# Design review: a nanobody against a Bacillota iron-molybdenum cofactor biosynthesis domain

## The starting design and how it sat

The target was a dinitrogenase iron-molybdenum cofactor biosynthesis domain-containing protein from Bacillota, possibly just one domain of it. All structures and effects on binding were computed predictions, not measurements.

Target sequence: MIKVAFCSEDMQHVDAHFALSSNIVIYEFLPASFHRVKTKSFKSQTGQETETINERRLAERIEAIQDCDILYCSQIGSPAAARLINHNIFPMQTKENLLIEEAACRLQRMFHKNPPHWLENKFQRGGA

Starting nanobody: AVQLQASGGGFVQPGGSLRLSCAASGFTSSIIAMGWFRQAPGKEREFVSAIGWNGDTTYYADSVKGRFTISRDNSKNTVYLQMNSLRAEDTATYYCAARALNPGAGDSGVFYWGQGTQVTVSS

Residues are numbered sequentially along each chain, not by an antibody scheme. Both starting chains had an F111.

The binder's CDR2 covered a hydrophobic patch, with W53 on target I70, M92, L107 and M110, and T57 on target F90 and M92. Binder Y59 lay against target I85 and F90 and hydrogen-bonded to the backbone of P91. In CDR3, R99 formed a salt bridge with target D69, while P103 and A105 made backbone hydrogen bonds with target M1. Each mutant was built on, and compared with, the best design so far, called the incumbent.

## CDR2 and the hydrophobic patch

The mutant G52I, T57D, L101W was strongly disfavored by the calculation. Binder I52 reached target F90 and M92, while D57 gave up those contacts for a hydrogen bond to the target Q93 backbone. W101 kept target I2 but exchanged target D69 and I70 for F111. The binder shifted and W53 left target I70 and M92, so the new packing may have displaced more useful contacts.

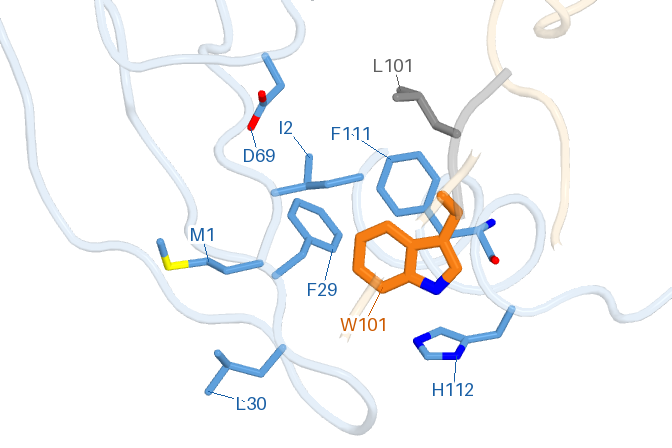
L101W near target I2, D69 and F111, with the old side chain gray, the new one orange and the target's residues blue. Here and below, any dashes link polar atoms that lie close in one sampled model; the description keeps to bonds found in a majority of the models.

With T57I and Y59W, predicted binding was far weaker. No reliable binding arrangement emerged, leaving no new contacts to examine. The original Y59 combined broad packing with a hydrogen bond, a fit that a larger indole may not reproduce, although T57I could also have contributed.

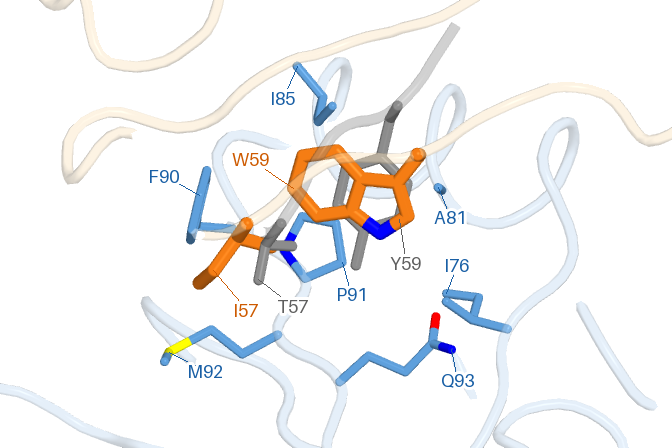
Y59W and T57I beside target I85, F90, P91 and M92.

Combining binder G52Y, W53R and F111W gave much lower predicted affinity. The nanobody could not be placed with confidence. A charged arginine seemed a poor match for the nonpolar surface that W53 had covered, and Y52 may have crowded target F90.

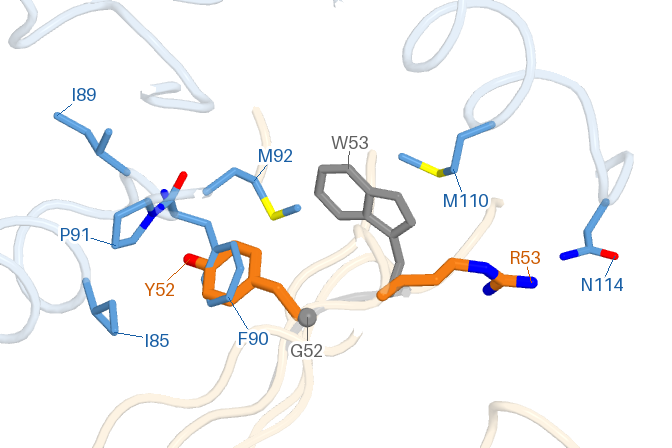
W53R and G52Y laid onto the earlier design's pose, near target F90, M92 and M110.

A33T, W53I and N102Y together were predicted to be highly deleterious. The pose was again uncertain. Binder A33 had rested on target F90, and N102 had only grazed target I2 and P116. Isoleucine kept binder position 53 hydrophobic but perhaps spanned too little of the patch.

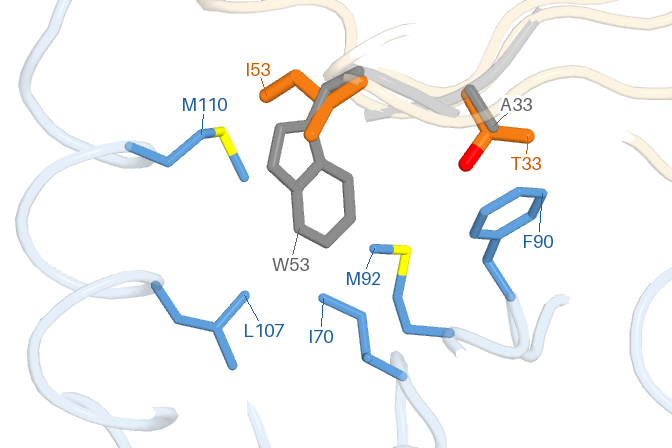
W53I and A33T with target I70, F90, M92, L107 and M110.

The calculation disfavored the binder mutant G52M, T57I, F111W. M52 took over the packing on target F90 and M92, leaving I57 just brushing target Q93, and binder position 111 moved from target N88 to I85. Meanwhile W53 lost target I70, M92 and L107, which may have outweighed the gains.

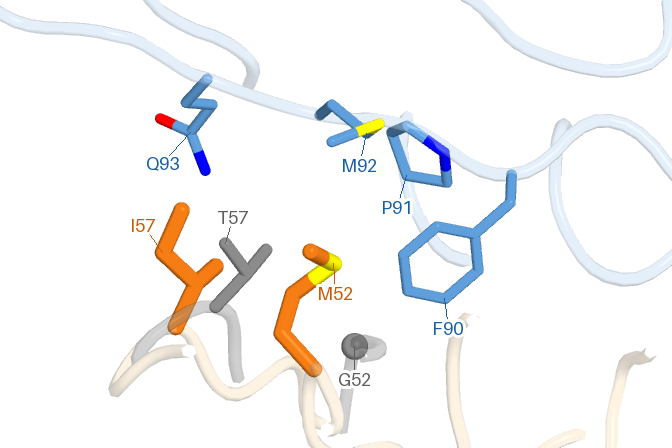
T57I and G52M along target F90, P91, M92 and Q93.

## CDR3, the target's N-terminus and its D69 and N88 loops

Predicted affinity was much lower for T57P with P103R. Binder P57 kept target F90 but lost M92. In a shifted pose, R103 formed a salt bridge with target D69, replacing the proline's backbone bond to target M1 and its packing on target I2, L30 and F111. The charge pair apparently did not compensate for these losses.

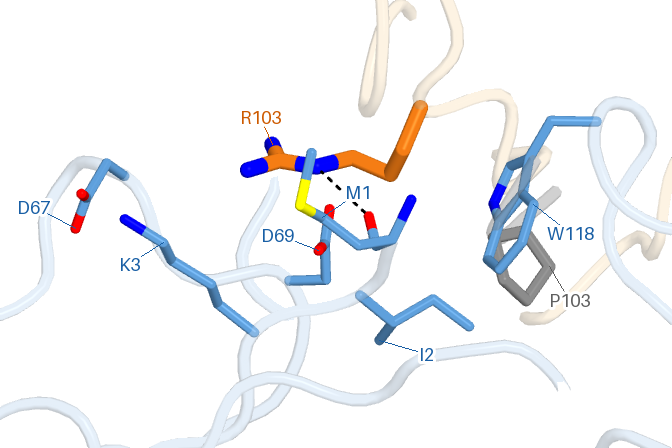
P103R near target M1, I2 and D69, with the old binder laid onto the new pose.

G52F with L101V made predicted binding far weaker. There was no dependable pose to interpret. The shorter valine might have fallen short of target I2, D69 and I70, where L101 had rested, and phenylalanine added considerable bulk beside target F90.

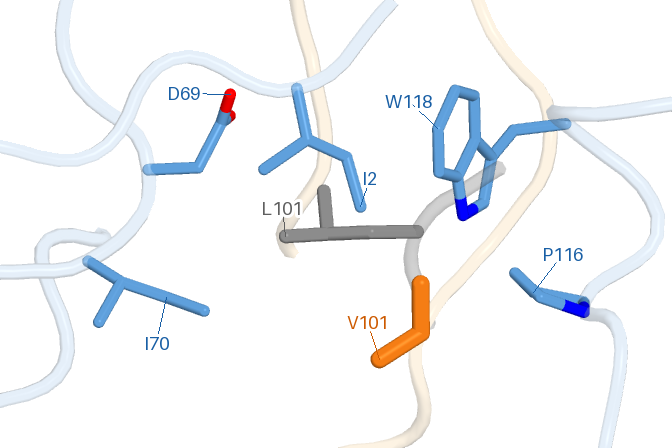
L101V near target I2, D69 and I70.

The binder mutations G52M, R99F and F111W were jointly predicted to be deleterious. M52 lay on target F90 and M92, and W111 packed against target I85 and bonded to its backbone. F99 contacted target N88 and F90 but could not supply the arginine's salt bridge or hydrogen bonds. The binder also moved, taking W53 off target I70 and M92, and either loss could have mattered.

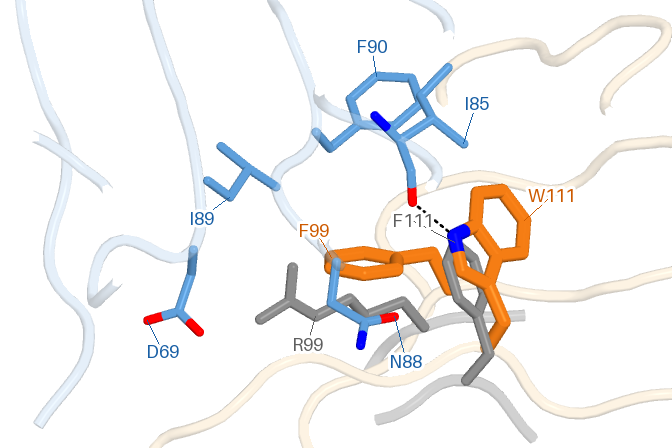
Binder R99F and F111W among target D69, I85, N88 and F90.

Binder G109I with F111M gave stronger predicted binding, and this mutant became the incumbent. Where G109 had only grazed target N88, I109 packed against target I2, D69 and I70. M111 retained little of the phenylalanine's contact with target N88. As the pose adjusted, binder G106 and D107 made backbone bonds to target M1, and binder I32 moved from target I70 to target F111. Filling a largely hydrophobic site with isoleucine was a plausible explanation, though neither mutation was tested alone.

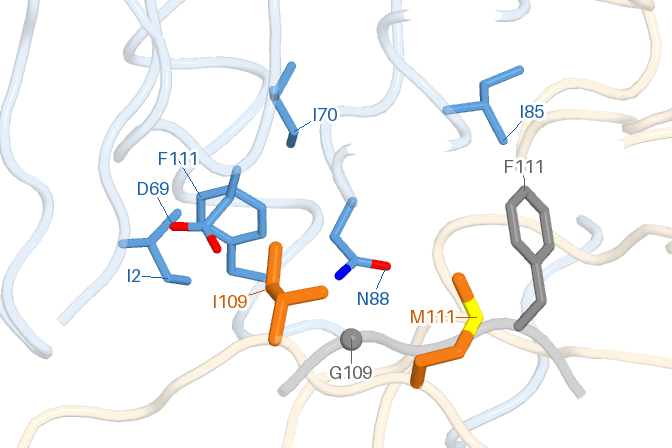
Binder G109I and F111M with target I2, D69, I70 and N88.

On that background, R99S with the reversion M111F was strongly disfavored. Binder F111 regained its packing on target N88, but S99 made no lasting contact and the pose changed. Serine was probably too short to reach the backbones of target D69 and N88, to which the arginine had donated hydrogen bonds.

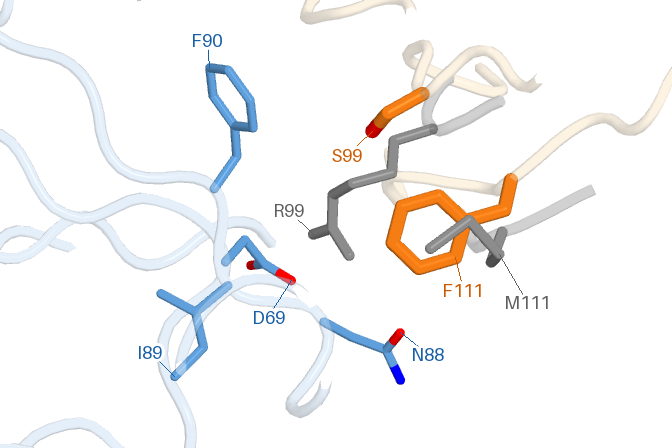
R99S and M111F near target D69, N88 and F90.

The mutant G52N, D107T, I109G had far lower predicted affinity than the incumbent. Binder N52 rested on target F90, while T107 lost the backbone bond to target M1. G109 bonded to target D69 through its backbone but had no side chain to cover target I2 and I70. This was consistent with a role for I109, without isolating it.

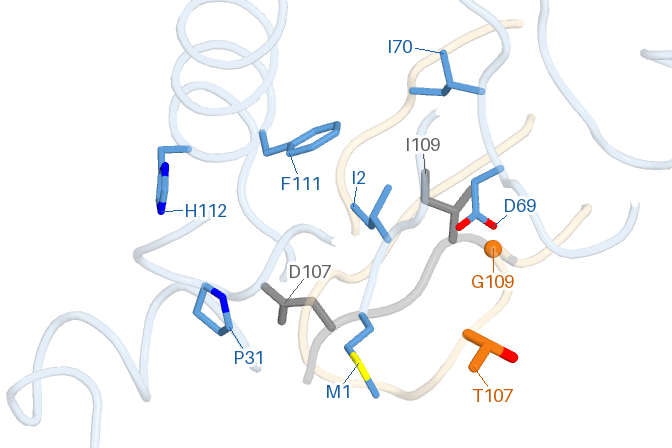
I109G and D107T beside target M1, I2, D69 and I70.

## The CDR loops around target F90, M110 and W118

S29L, M34F and G52V together left predicted binding much weaker. Binder V52 packed on target F90, but L29 lost the serine's light touch on target P116, and F34 lost the methionine's contact with target W118. The binder shifted and I109 came off target I70. Position 34 usually faces a nanobody's core, so phenylalanine may have disturbed the support for CDR1.

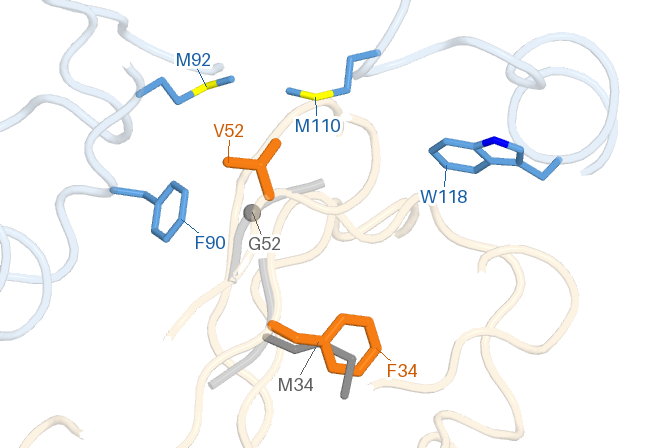
G52V and M34F with target F90, M92, M110 and W118.

G52D, G104Y and A105T together were favored by the calculation and were carried forward in a new incumbent. Binder D52 packed on target F90, which the glycine had only skimmed. Y104 made no persistent contact, and T105 just reached target P31. Binder F47 gained a backbone hydrogen bond to target N86 and D107 gained one to target I2, while the bonds from R99 to target D69 and from G106 to target M1 disappeared. These contacts did not clearly explain the gain, since other residues at binder position 52 had also reached F90 in disfavored mutants.

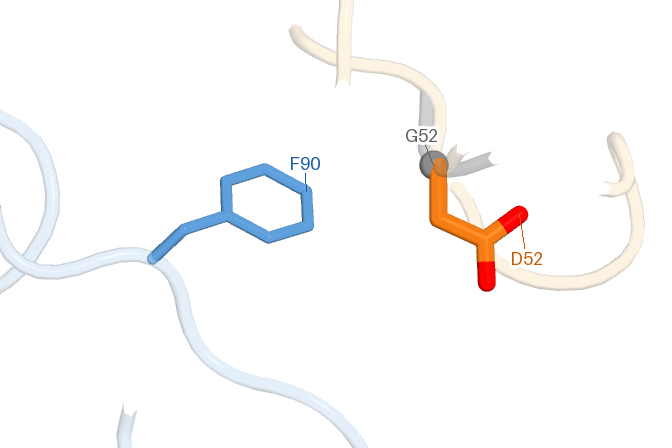
G52D beside target F90.

For A33Y, W53V and D107V, the predicted effect was severely deleterious. Binder Y33 stayed on target F90. V107 kept the backbone bonds to target M1 and I2, which do not involve its side chain, and added packing on target L30. V53, however, lost the tryptophan's contacts with target M110 and H117. That seemed the likeliest cost, alongside a shift that separated binder I109 from target I70.

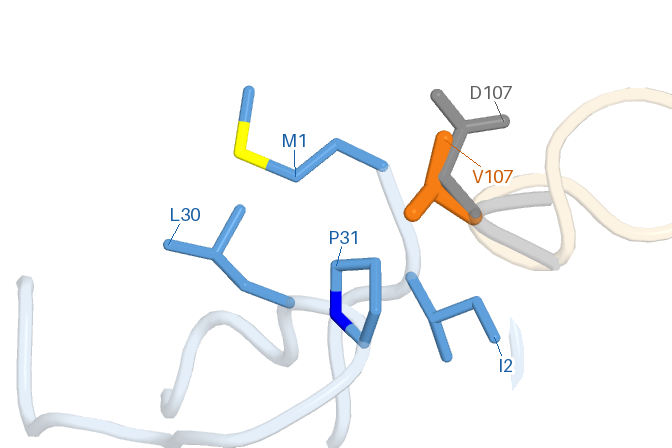
D107V with target M1, I2, L30 and P31.

Predicted affinity fell sharply with T28Y, S30L and R99I. Binder Y28 found no stable partner. L30 packed on target M110, F111 and N114 but lost the serine's hydrogen bonds to the target backbone. Likewise, I99 kept target F90 but lost the bonds to target I85 and N88, and the pose moved. Nonpolar side chains probably left those backbone groups without suitable partners.

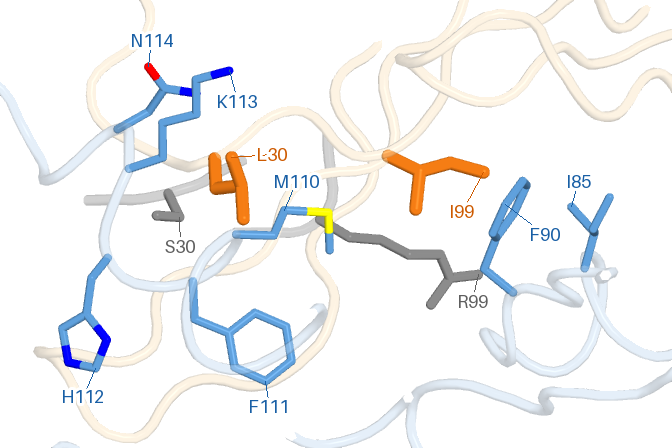
S30L and R99I near target I85, F90, M110, F111 and N114.

## The whole interface

The best design carried the binder mutations G52D, G104Y, A105T, G109I and F111M. Its predicted binding was far stronger than that of the starting design, and its interface was modelled with confidence.

Final sequence: AVQLQASGGGFVQPGGSLRLSCAASGFTSSIIAMGWFRQAPGKEREFVSAIDWNGDTTYYADSVKGRFTISRDNSKNTVYLQMNSLRAEDTATYYCAARALNPYTGDSIVMYWGQGTQVTVSS

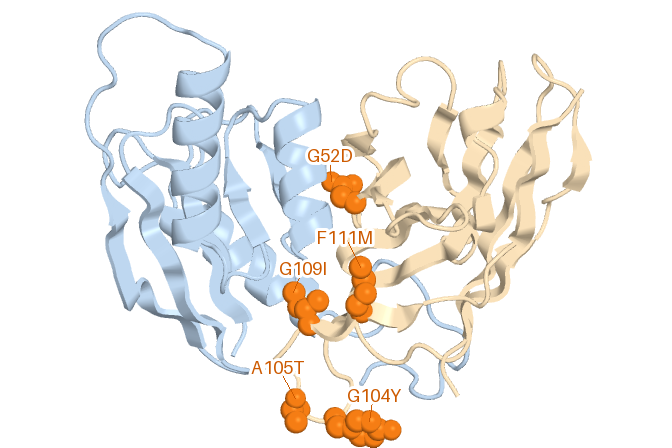
The final complex, with the target pale blue, the binder pale orange and the side chains that differ from the start as orange spheres.

The predictions favored hydrophobic coverage combined with hydrogen bonds to the target's backbone, although mutations always came in groups, so the preferences at single positions remained inferences. For coverage, they favored a broad aromatic at binder position 53 against target M110, tyrosine at 59 against target I85, F90 and P91, and a branched aliphatic residue at 109 against target I2 and I70. For hydrogen bonds, they favored a small donor at binder position 30, arginine at 99, and a CDR3 backbone that paired with target M1 and I2 at position 107.

Every mutant that replaced binder W53, T57 or R99 was disfavored, as was every one with a hydrophobic or aromatic residue at binder position 52. Aspartate was the only replacement there to appear in a favored mutant. The predictions therefore argued against adding bulk beside target F90, and against trading hydrogen bonds to the target's backbone for extra nonpolar contact.